User: This site on sulfur reduction protein DsrE mixes nonpolar side chains with polar groups and exposed backbone, so a binder has to cover greasy surface while leaving hydrogen-bonding groups satisfied. How does this nanobody meet it?

Target: MRLCLLINPTDHWQHAVKYAHQLAMATEDKHQLIGVFFYGTAANIITDSQEQSKWQSLAKTPLYICRTMMDDFKLSDESLEQAFTVIGMAPWIGLMEQADRIVEII

Starting nanobody: QVQLVESGGGLVQAGDSLRLACAASGITIEYVAVGWFRQAPGKEREYIARINFIDGSTYYADSVKGRYTISRDNAKNTAYLQMNSLKPEDTANYYCAADWNGKYLRNEDDVKYWGQGTQVTVSS

Computed backbone of the complex, before any changes:
Amino acid sequence: MRLCLLINPTDHWQHAVKYAHQLAMATEDKHQLIGVFFYGTAANIITDSQEQSKWQSLAKTPLYICRTMMDDFKLSDESLEQAFTVIGMAPWIGLMEQADRIVEII
Amino acid sequence: QVQLVESGGGLVQAGDSLRLACAASGITIEYVAVGWFRQAPGKEREYIARINFIDGSTYYADSVKGRYTISRDNAKNTAYLQMNSLKPEDTANYYCAADWNGKYLRNEDDVKYWGQGTQVTVSS
């Protein structure tokens, strides 16, 4: 099963990102995780090197940060770890169209 | 079911050009990383080219840089490898490869889907 995770927090972004990390780890061996998208305030992971380091265990999983949110929040990707890639909405929608399931984490 | 089907291989003379095609089904080639590998007789498979879908950036191995060009036609769901100024040492089985991580197709371990290969033979 092809799976996408859409991280779109409604409260403290760190809680949604922590939960998403646990879910990704639990599903990695059972499903094909074709993308994890850090949307909304989850884009603030750019500023959190400790949280980025936790995601290194999923380095072969495609980890995508929303360019629009990065620009809107004036975030810099200068220190962003190589496991993460900044992308726009059009490529993300194209990935979601190929997924069997999309799990939104709020 | 994902399939990558290579075509366009054959026997050519040194100095000739050849274009390989990789027709994809079961995935949308626009939203995957696409690469080409080759394996000469008795040698390990060599990573030679990649195009990512994030910004369209390309990679070429030094052995082919300046002579090979990777591209894609999203409307035909097909990737291409244009090979110019072919040399006898380019003789190999050429494989199309794809992965969901658009940035990180860098070696065999990153490949999710392989084609079956197409033979290119370059005579002097």
């Amino acid at each position: 099963m092809r799976l996408c995770l859409l991280i779109n927090p409604t409260d403290h972004w760190q809680h949604a990102v922590k939960y998403a990390h646990q879910l990704a780890m639990a599903t990695e061996d059972k499903h094909q995780l074709i993308g994890v998208f850090f949307y909304g305030t989850a884009a603030n992971i750019i500023t959190d090197s400790q949280e980025q380091s936790k995601w290194q265990s999923l380095a072969k999983t495609p980890l995508y940060i929303c360019r629009t949110m990065m620009d809107d929040f004036k975030l810099s990707d200068e220190s962003l770890e190589q496991a993460f890639t900044v992308i726009g909405m059009a490529p993300w929608i194209g990935l979601m169209e190929q997924a069997d399931r999309i799990v939104e984490i709020i | 079911q994902v399939q990558l089907v290579e075509s366009g291989g054959g026997l050519v003379q040194a100095g000739d050009s050849l274009r390989l095609a990789c027709a994809a089904s079961g995935i949308t080639i626009e939203y995957v990383a696409v690469g080409w590998f080759r394996q000469a007789p008795g040698k390990e498979r060599e990573y030679i080219a990649r195009i990512n879908f994030i910004d369209g950036s390309t990679y070429y191995a030094d052995s082919v840089k300046g002579r090979y060009t990777i591209s894609r036609d999203n409307a035909k769901n097909t990737a291409y490898l244009q090979m110019n100024s072919l040399k006898p040492e380019d003789t190999a089985n050429y494989y199309c490869a794809a992965d969901w991580n658009g940035k990180y197709l860098r070696n065999e371990d990153d490949v999710k889907y392989w084609g079956q290969g197409t033979q290119v033979t370059v005579s002097s």

Expert: Every structure and outcome here is computed rather than measured. Numbering is sequential along each chain, not an antibody scheme. The binder's CDR1 and CDR2 loops lie against target helix residues Pro91, Gly94, Leu95 and Gln98 and strand residues Thr85 and Ile87. CDR3 reaches from that helix to the target loops around Gln32, Lys60 and Gln82. Each step is compared with the baseline, the best design so far.

User: Binder Thr28 hydrogen-bonds through backbone to target Gln98. Does T28I reduce predicted affinity?

Expert: No, it leaves it about as is. Isoleucine retains the bond and adds packing against Gln98, apparently to little effect. Thr28 stays.

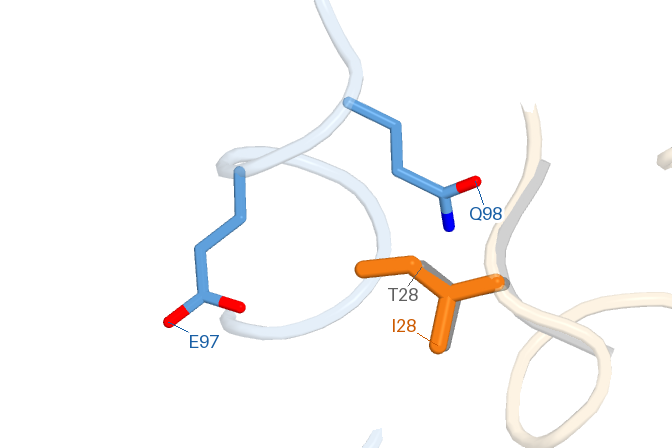
T28I beside target Glu97 and Gln98, with the old side chain gray, the new one orange and target residues blue. Only one of the repeated predictions is pictured each time, with dashes for its possible hydrogen bonds; only those that persist from model to model count as bonds in the text.

User: Binder Trp100 contacts target Arg2, Gln32, Ile34, Tyr64, Leu95 and Gln98. Asn101 touches target Pro62, and Tyr104 meets target Gln82 and Ala83. After W100D+N101D+Y104F, is modelled binding more or less avid?

Expert: Far less avid, it seems, and the binder cannot be placed reliably. Losing a large ring while adding two carboxylates is probably costly, but the edits' effects cannot be separated. None is kept.

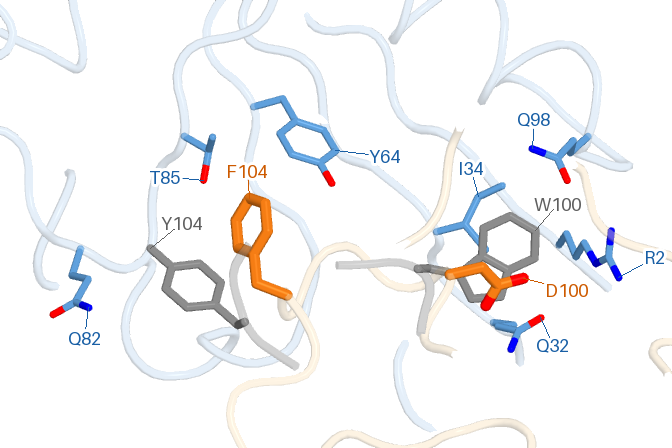
W100D and Y104F laid onto the earlier pose, with target Arg2, Gln32, Ile34, Tyr64, Gln82, Thr85 and Gln98.

User: Binder Tyr104 bonds to the backbone of target Gln82 and rests on Ala83, while Asp110 grazes target Lys60. Is Y104P+D110F predicted to be affinity-enhancing, reducing or neutral?

Expert: Affinity-enhancing, and it becomes the baseline. Pro104 makes no lasting contact and binder Ile54 loses target Thr85, but Phe110 lies against Lys60. A ring may suit lysine's hydrocarbon stem, though either edit could be responsible.

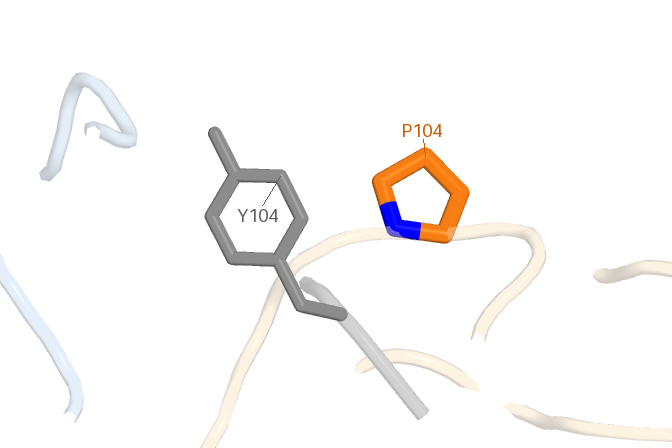
Y104P with the old binder laid onto the new pose and no target residue near enough to draw.

User: In this baseline, binder Lys112 has no stable target contact. K112D: keep or toss?

Expert: Keep; predicted binding improves. Asp112 hydrogen-bonds to target Gln32, while binder Trp100 loses its bond to that residue. Since one bond replaces another, removing the long, positive lysine may be what helps.

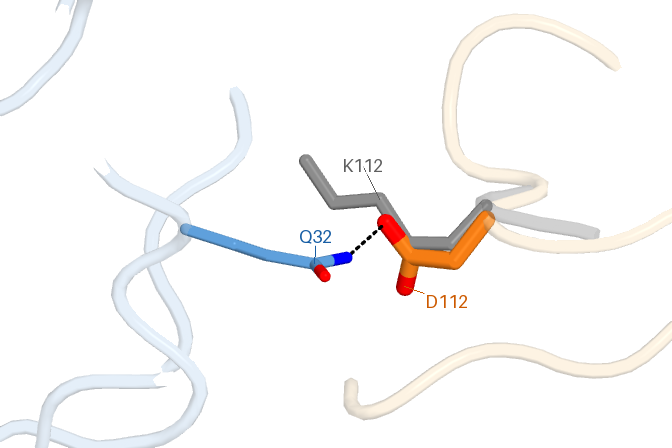
K112D beside target Gln32.

User: Binder Gly102 makes a backbone hydrogen bond with target Tyr64. Does G102E make a weaker binder?

Expert: Yes, weaker in the prediction, so glycine stays. Glutamate leans on target Thr85, but the Tyr64 bond disappears. A side chain here may disturb a loop shape that glycine allows.

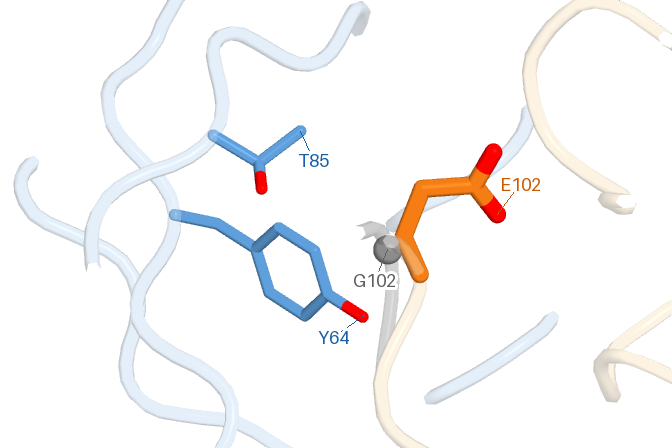
G102E with target Tyr64 and Thr85.

User: Binder Ile54 covers target Thr85 and Ile87, and both Asp112 and Tyr113 hydrogen-bond to target Gln32. Is I54R+D112T+Y113S stronger than the baseline?

Expert: No, it is predicted to be far weaker, with no dependable pose, and is dropped. Arginine may fit poorly against nonpolar Ile87, and serine may not reach Gln32, but neither is tested alone.

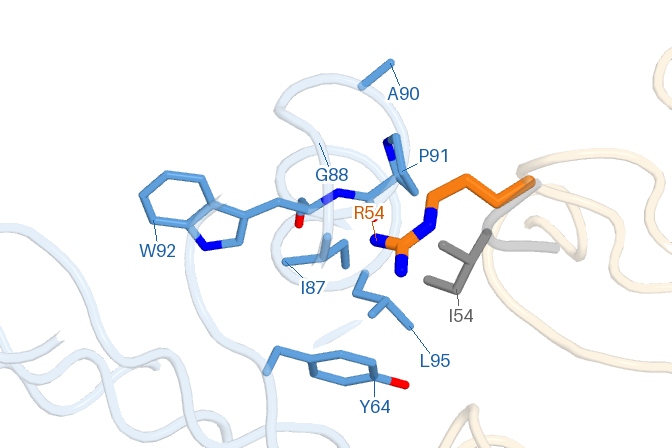
I54R laid onto the earlier pose, near target Tyr64, Ile87, Pro91 and Leu95.

User: Binder Thr28, Lys103 and Asp112 contact target Gln98, Ala83 and Gln32, respectively. Does T28H+K103L+D112L reduce affinity?

Expert: Yes, predicted affinity falls sharply, and the baseline stands. No trustworthy arrangement of the complex emerges, so contacts cannot show which edit does the damage.

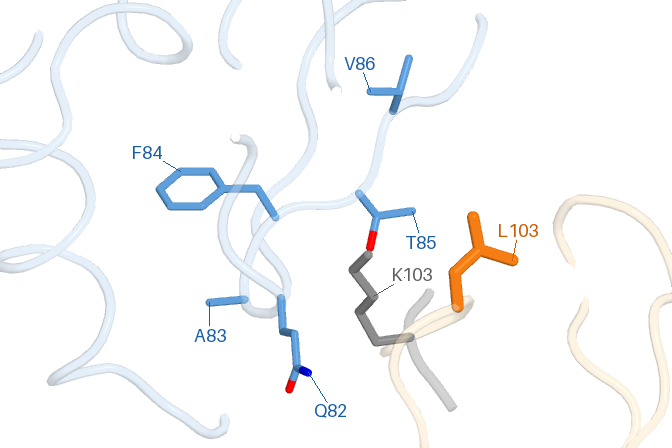
K103L beside target residues Gln82 through Val86.

User: Binder Thr28 meets target Gln98, Trp100 sits against target Arg2, Ile34, Leu95 and Gln98, and both Trp100 and Gly102 bond through backbone to target Tyr64. After T28S+W100H+G102F, is binding more or less avid?

Expert: Much less avid, the prediction suggests, and the binder's position becomes uncertain. Histidine may underfill tryptophan's space, or phenylalanine may crowd glycine's. All three edits are discarded.

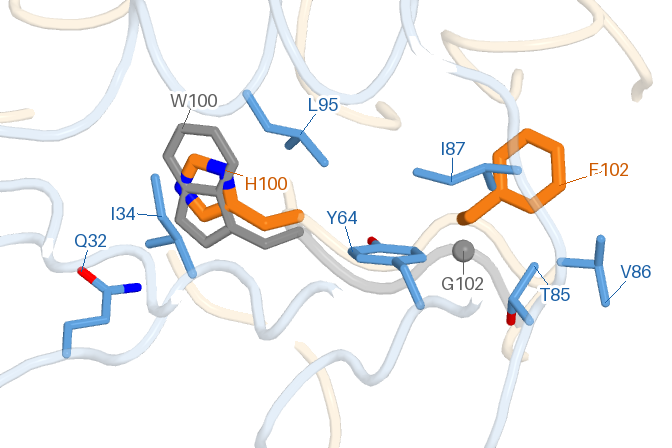
W100H and G102F with target Gln32, Ile34, Tyr64, Thr85, Ile87 and Leu95.

User: Binder Ile54 rests on target Thr85 and Ile87, while Pro104 and Arg106 have no regular partners. How would you categorise I54V+P104Y+R106E?

Expert: Affinity-enhancing, as computed, and all three carry forward. Val54 keeps Ile87, the restored Tyr104 brushes target Ala59 and Ala83, and Glu106 has no steady partner. Elsewhere, binder Tyr31 trades target Pro91 for Leu95 and Gln98, Thr28 switches to a side-chain bond with target Gln98, and Phe53 loses target Leu95. The gain may reflect this resettling, with no single edit identifiable as the cause.

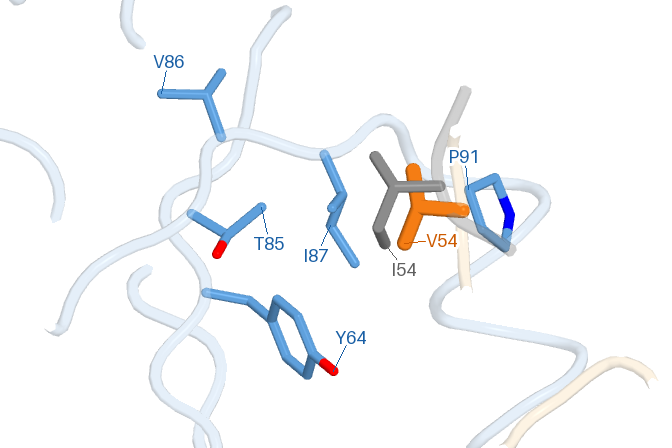
I54V with target Tyr64, Thr85, Val86, Ile87 and Pro91.

User: Binder Tyr31 now lies across target Gly94, Leu95 and Gln98. Y31P: keep or toss?

Expert: Toss; predicted binding worsens greatly, and no convincing pose remains. Proline probably cannot cover the helix as a broad ring does, and it may also distort CDR1.

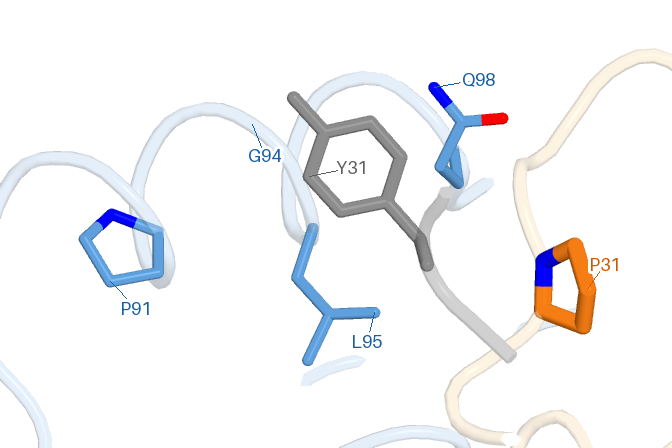
Y31P laid onto the earlier pose, with target Pro91, Gly94, Leu95 and Gln98.

User: Binder Asn101 hydrogen-bonds to the backbone of target Ala59 and Thr61 and touches Lys60 and Pro62. Does N101R weaken binding?

Expert: Yes, it is modelled as weaker, so Asn101 stays. Arginine bonds to the backbone of Ala59 and Lys60 and still lies against Lys60, but loses Thr61 and Pro62. The short amide, which both donates and accepts hydrogen bonds, likely matches this loop better.

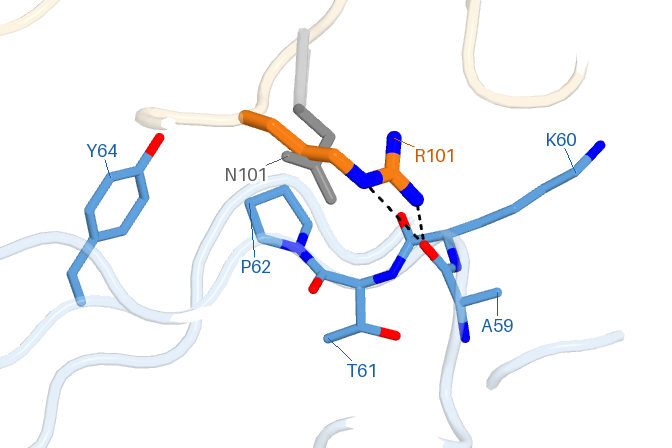
N101R with target Ala59, Lys60, Thr61, Pro62 and Tyr64.

User: Binder Gly26 has a backbone bond to target Arg2, and Tyr104 skims target Ala59 and Ala83. Is G26Q+Y104I stronger than the baseline?

Expert: No, it is predicted to be weaker and is set aside. Gln26 keeps the bond, Ile104 has no persistent contact, and binder Phe53 regains target Leu95. These small changes do not clearly explain the loss.

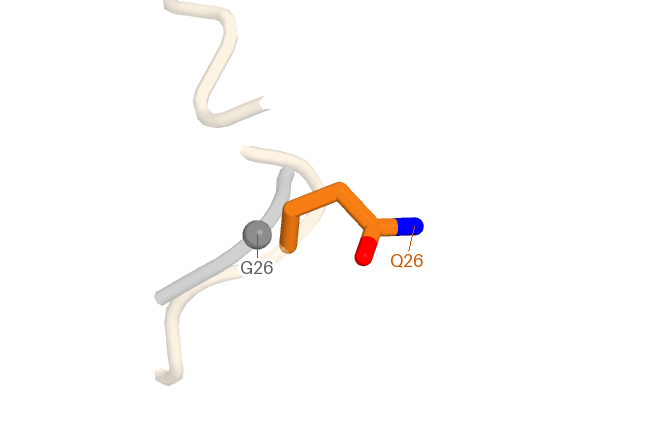
G26Q, with no target residue close enough to draw.

User: Binder Trp100 nestles among target Arg2, Gln32, Ile34, Leu95 and Gln98. Does W100F reduce affinity?

Expert: Yes, it greatly reduces computed affinity, so tryptophan stays. Phenylalanine keeps those partners except Gln32 and gains a backbone bond to target Tyr64, but binder Tyr31 loses Leu95 and Gln98. The larger indole probably fills the site better and helps seat CDR1.

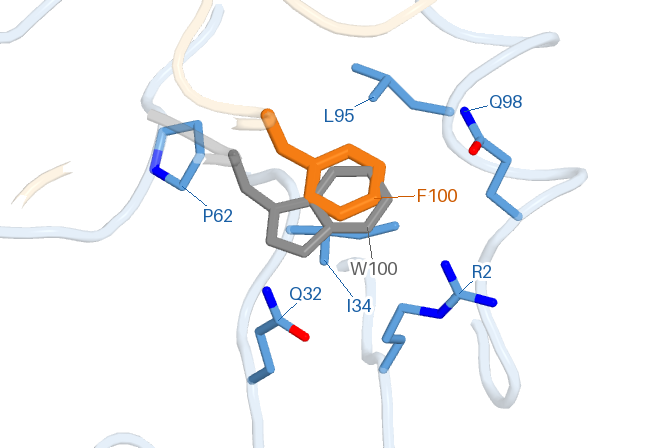
W100F among target Arg2, Gln32, Ile34, Pro62, Leu95 and Gln98.

User: Binder Tyr31 covers the target helix, Tyr104 skims target Ala59 and Ala83, and Asp109 grazes target Lys60. After Y31K+Y104R+D109E, is binding more or less avid?

Expert: Far less avid, by prediction, so the baseline holds. Lys31 forms a salt bridge with target Glu97 but gives up packing on Leu95 and Gln98, while Arg104 and Glu109 remain marginal. Binder Thr28, Asn101 and Lys103 lose hydrogen bonds. The missing ring is a plausible cause, though it is not isolated.

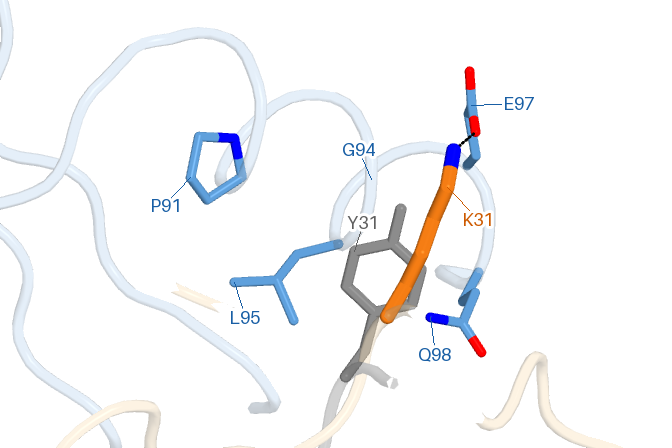
Y31K with target Pro91, Gly94, Leu95, Glu97 and Gln98.

User: Binder Phe110 rests against target Ala59 and Lys60. Is F110Y enhancing, reducing or neutral?

Expert: Affinity-neutral in the prediction. Tyrosine touches the same residues, and its hydroxyl apparently adds little. Phe110 stays.

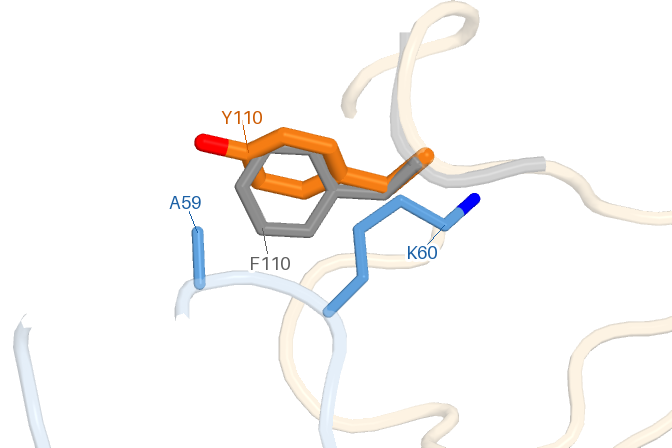
F110Y beside target Ala59 and Lys60.

User: Binder Phe110 has those same partners, and Asp112 bonds to target Gln32. F110E+D112L: keep or toss?

Expert: Either; expected binding is about the same, so the baseline remains. Glu110 lies against target Lys60, and Leu112 only grazes Gln32. Binder Phe53 and Val54 gain packing on target Leu95 and Tyr64, respectively, and Trp100 bonds to Gln32, which may offset the losses.

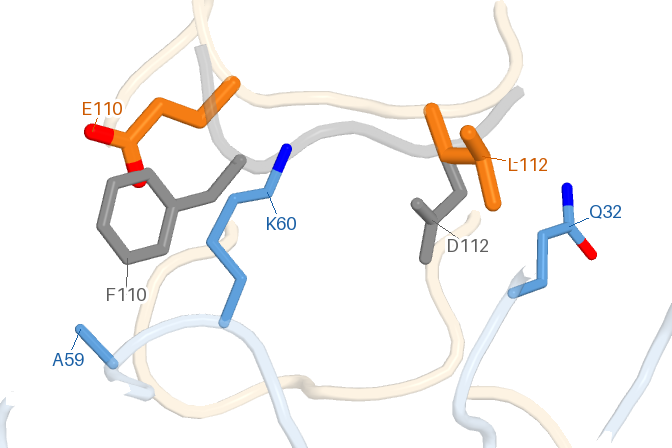
F110E+D112L with target Gln32, Ala59 and Lys60.

User: Binder Lys103 hydrogen-bonds to target Thr85 and the Gln82 backbone, and lies along Gln82 and Ala83. Does K103I make a weaker binder?

Expert: Yes, weaker as modelled, so lysine stays. Isoleucine retains only the Ala83 contact. Its side chain cannot form hydrogen bonds, which likely explains the loss.

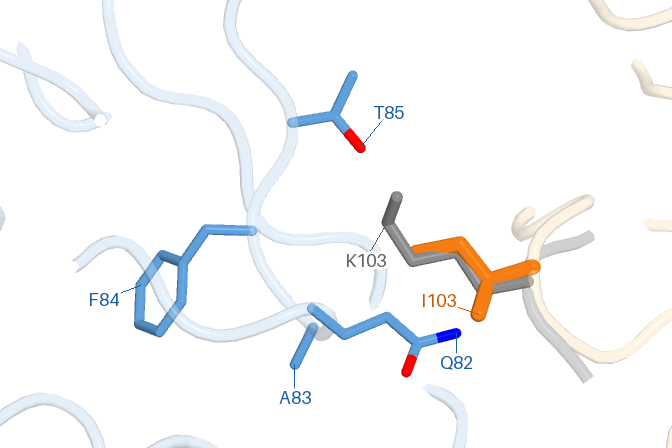
K103I with target Gln82, Ala83, Phe84 and Thr85.

User: Binder Asp112 hydrogen-bonds to target Gln32. Is the D112G variant stronger than the baseline?

Expert: Yes, it is predicted to be stronger and becomes the baseline. Gly112 makes no stable contact, but binder Phe53 picks up target Leu95 and Asn101 settles against target Thr61. The aspartate's bond appears dispensable, and glycine may let CDR3 relax. The Phe53 contact also appears in weaker variants, so it cannot explain the gain alone.

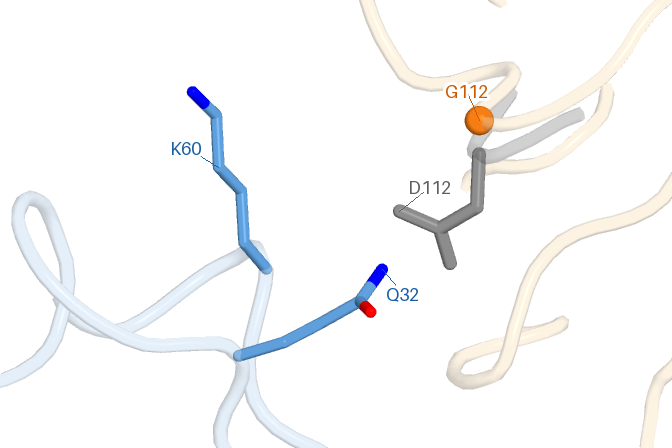
D112G with target Gln32 and Lys60.

User: Which design is best overall?

Expert: The one carrying I54V+R106E+D110F+K112G relative to the start. Its predicted binding is far better, and its interface is modelled with confidence.

Final nanobody: QVQLVESGGGLVQAGDSLRLACAASGITIEYVAVGWFRQAPGKEREYIARINFVDGSTYYADSVKGRYTISRDNAKNTAYLQMNSLKPEDTANYYCAADWNGKYLENEDFVGYWGQGTQVTVSS

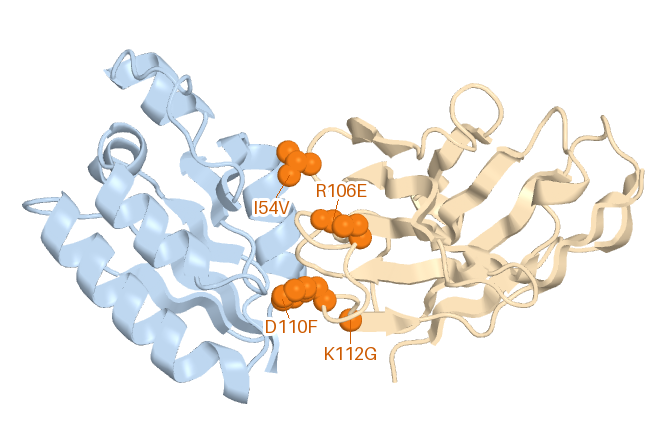
The whole final complex, with the target pale blue, the binder pale orange and side chains that differ from the start as orange spheres.

User: What does this target want from a binder?

Expert: The predictions favor large aromatics at the core: binder Trp100 against target Ile34, Leu95 and their polar neighbours, and Tyr31 across the target helix. Binder Phe53, never edited, and Val54 extend the nonpolar cover over target Tyr64, Ile87 and Pro91. Around that core, they favor well-matched polar groups, with Asn101 bonding to the backbone of target Ala59 and Thr61, and Lys103 reaching target Gln82 and Thr85.

The edges look more forgiving. Binder position 110 accepts phenylalanine or tyrosine, and even glutamate alongside Leu112, while position 112 does best as glycine. The predictions argue against shrinking Trp100, removing the ring at 31, putting arginine at 101, giving Gly102 a bulky side chain or making 103 nonpolar. They also suggest judging each edit across the whole interface, since a design can gain a salt bridge and fare worse, or lose a hydrogen bond and fare better.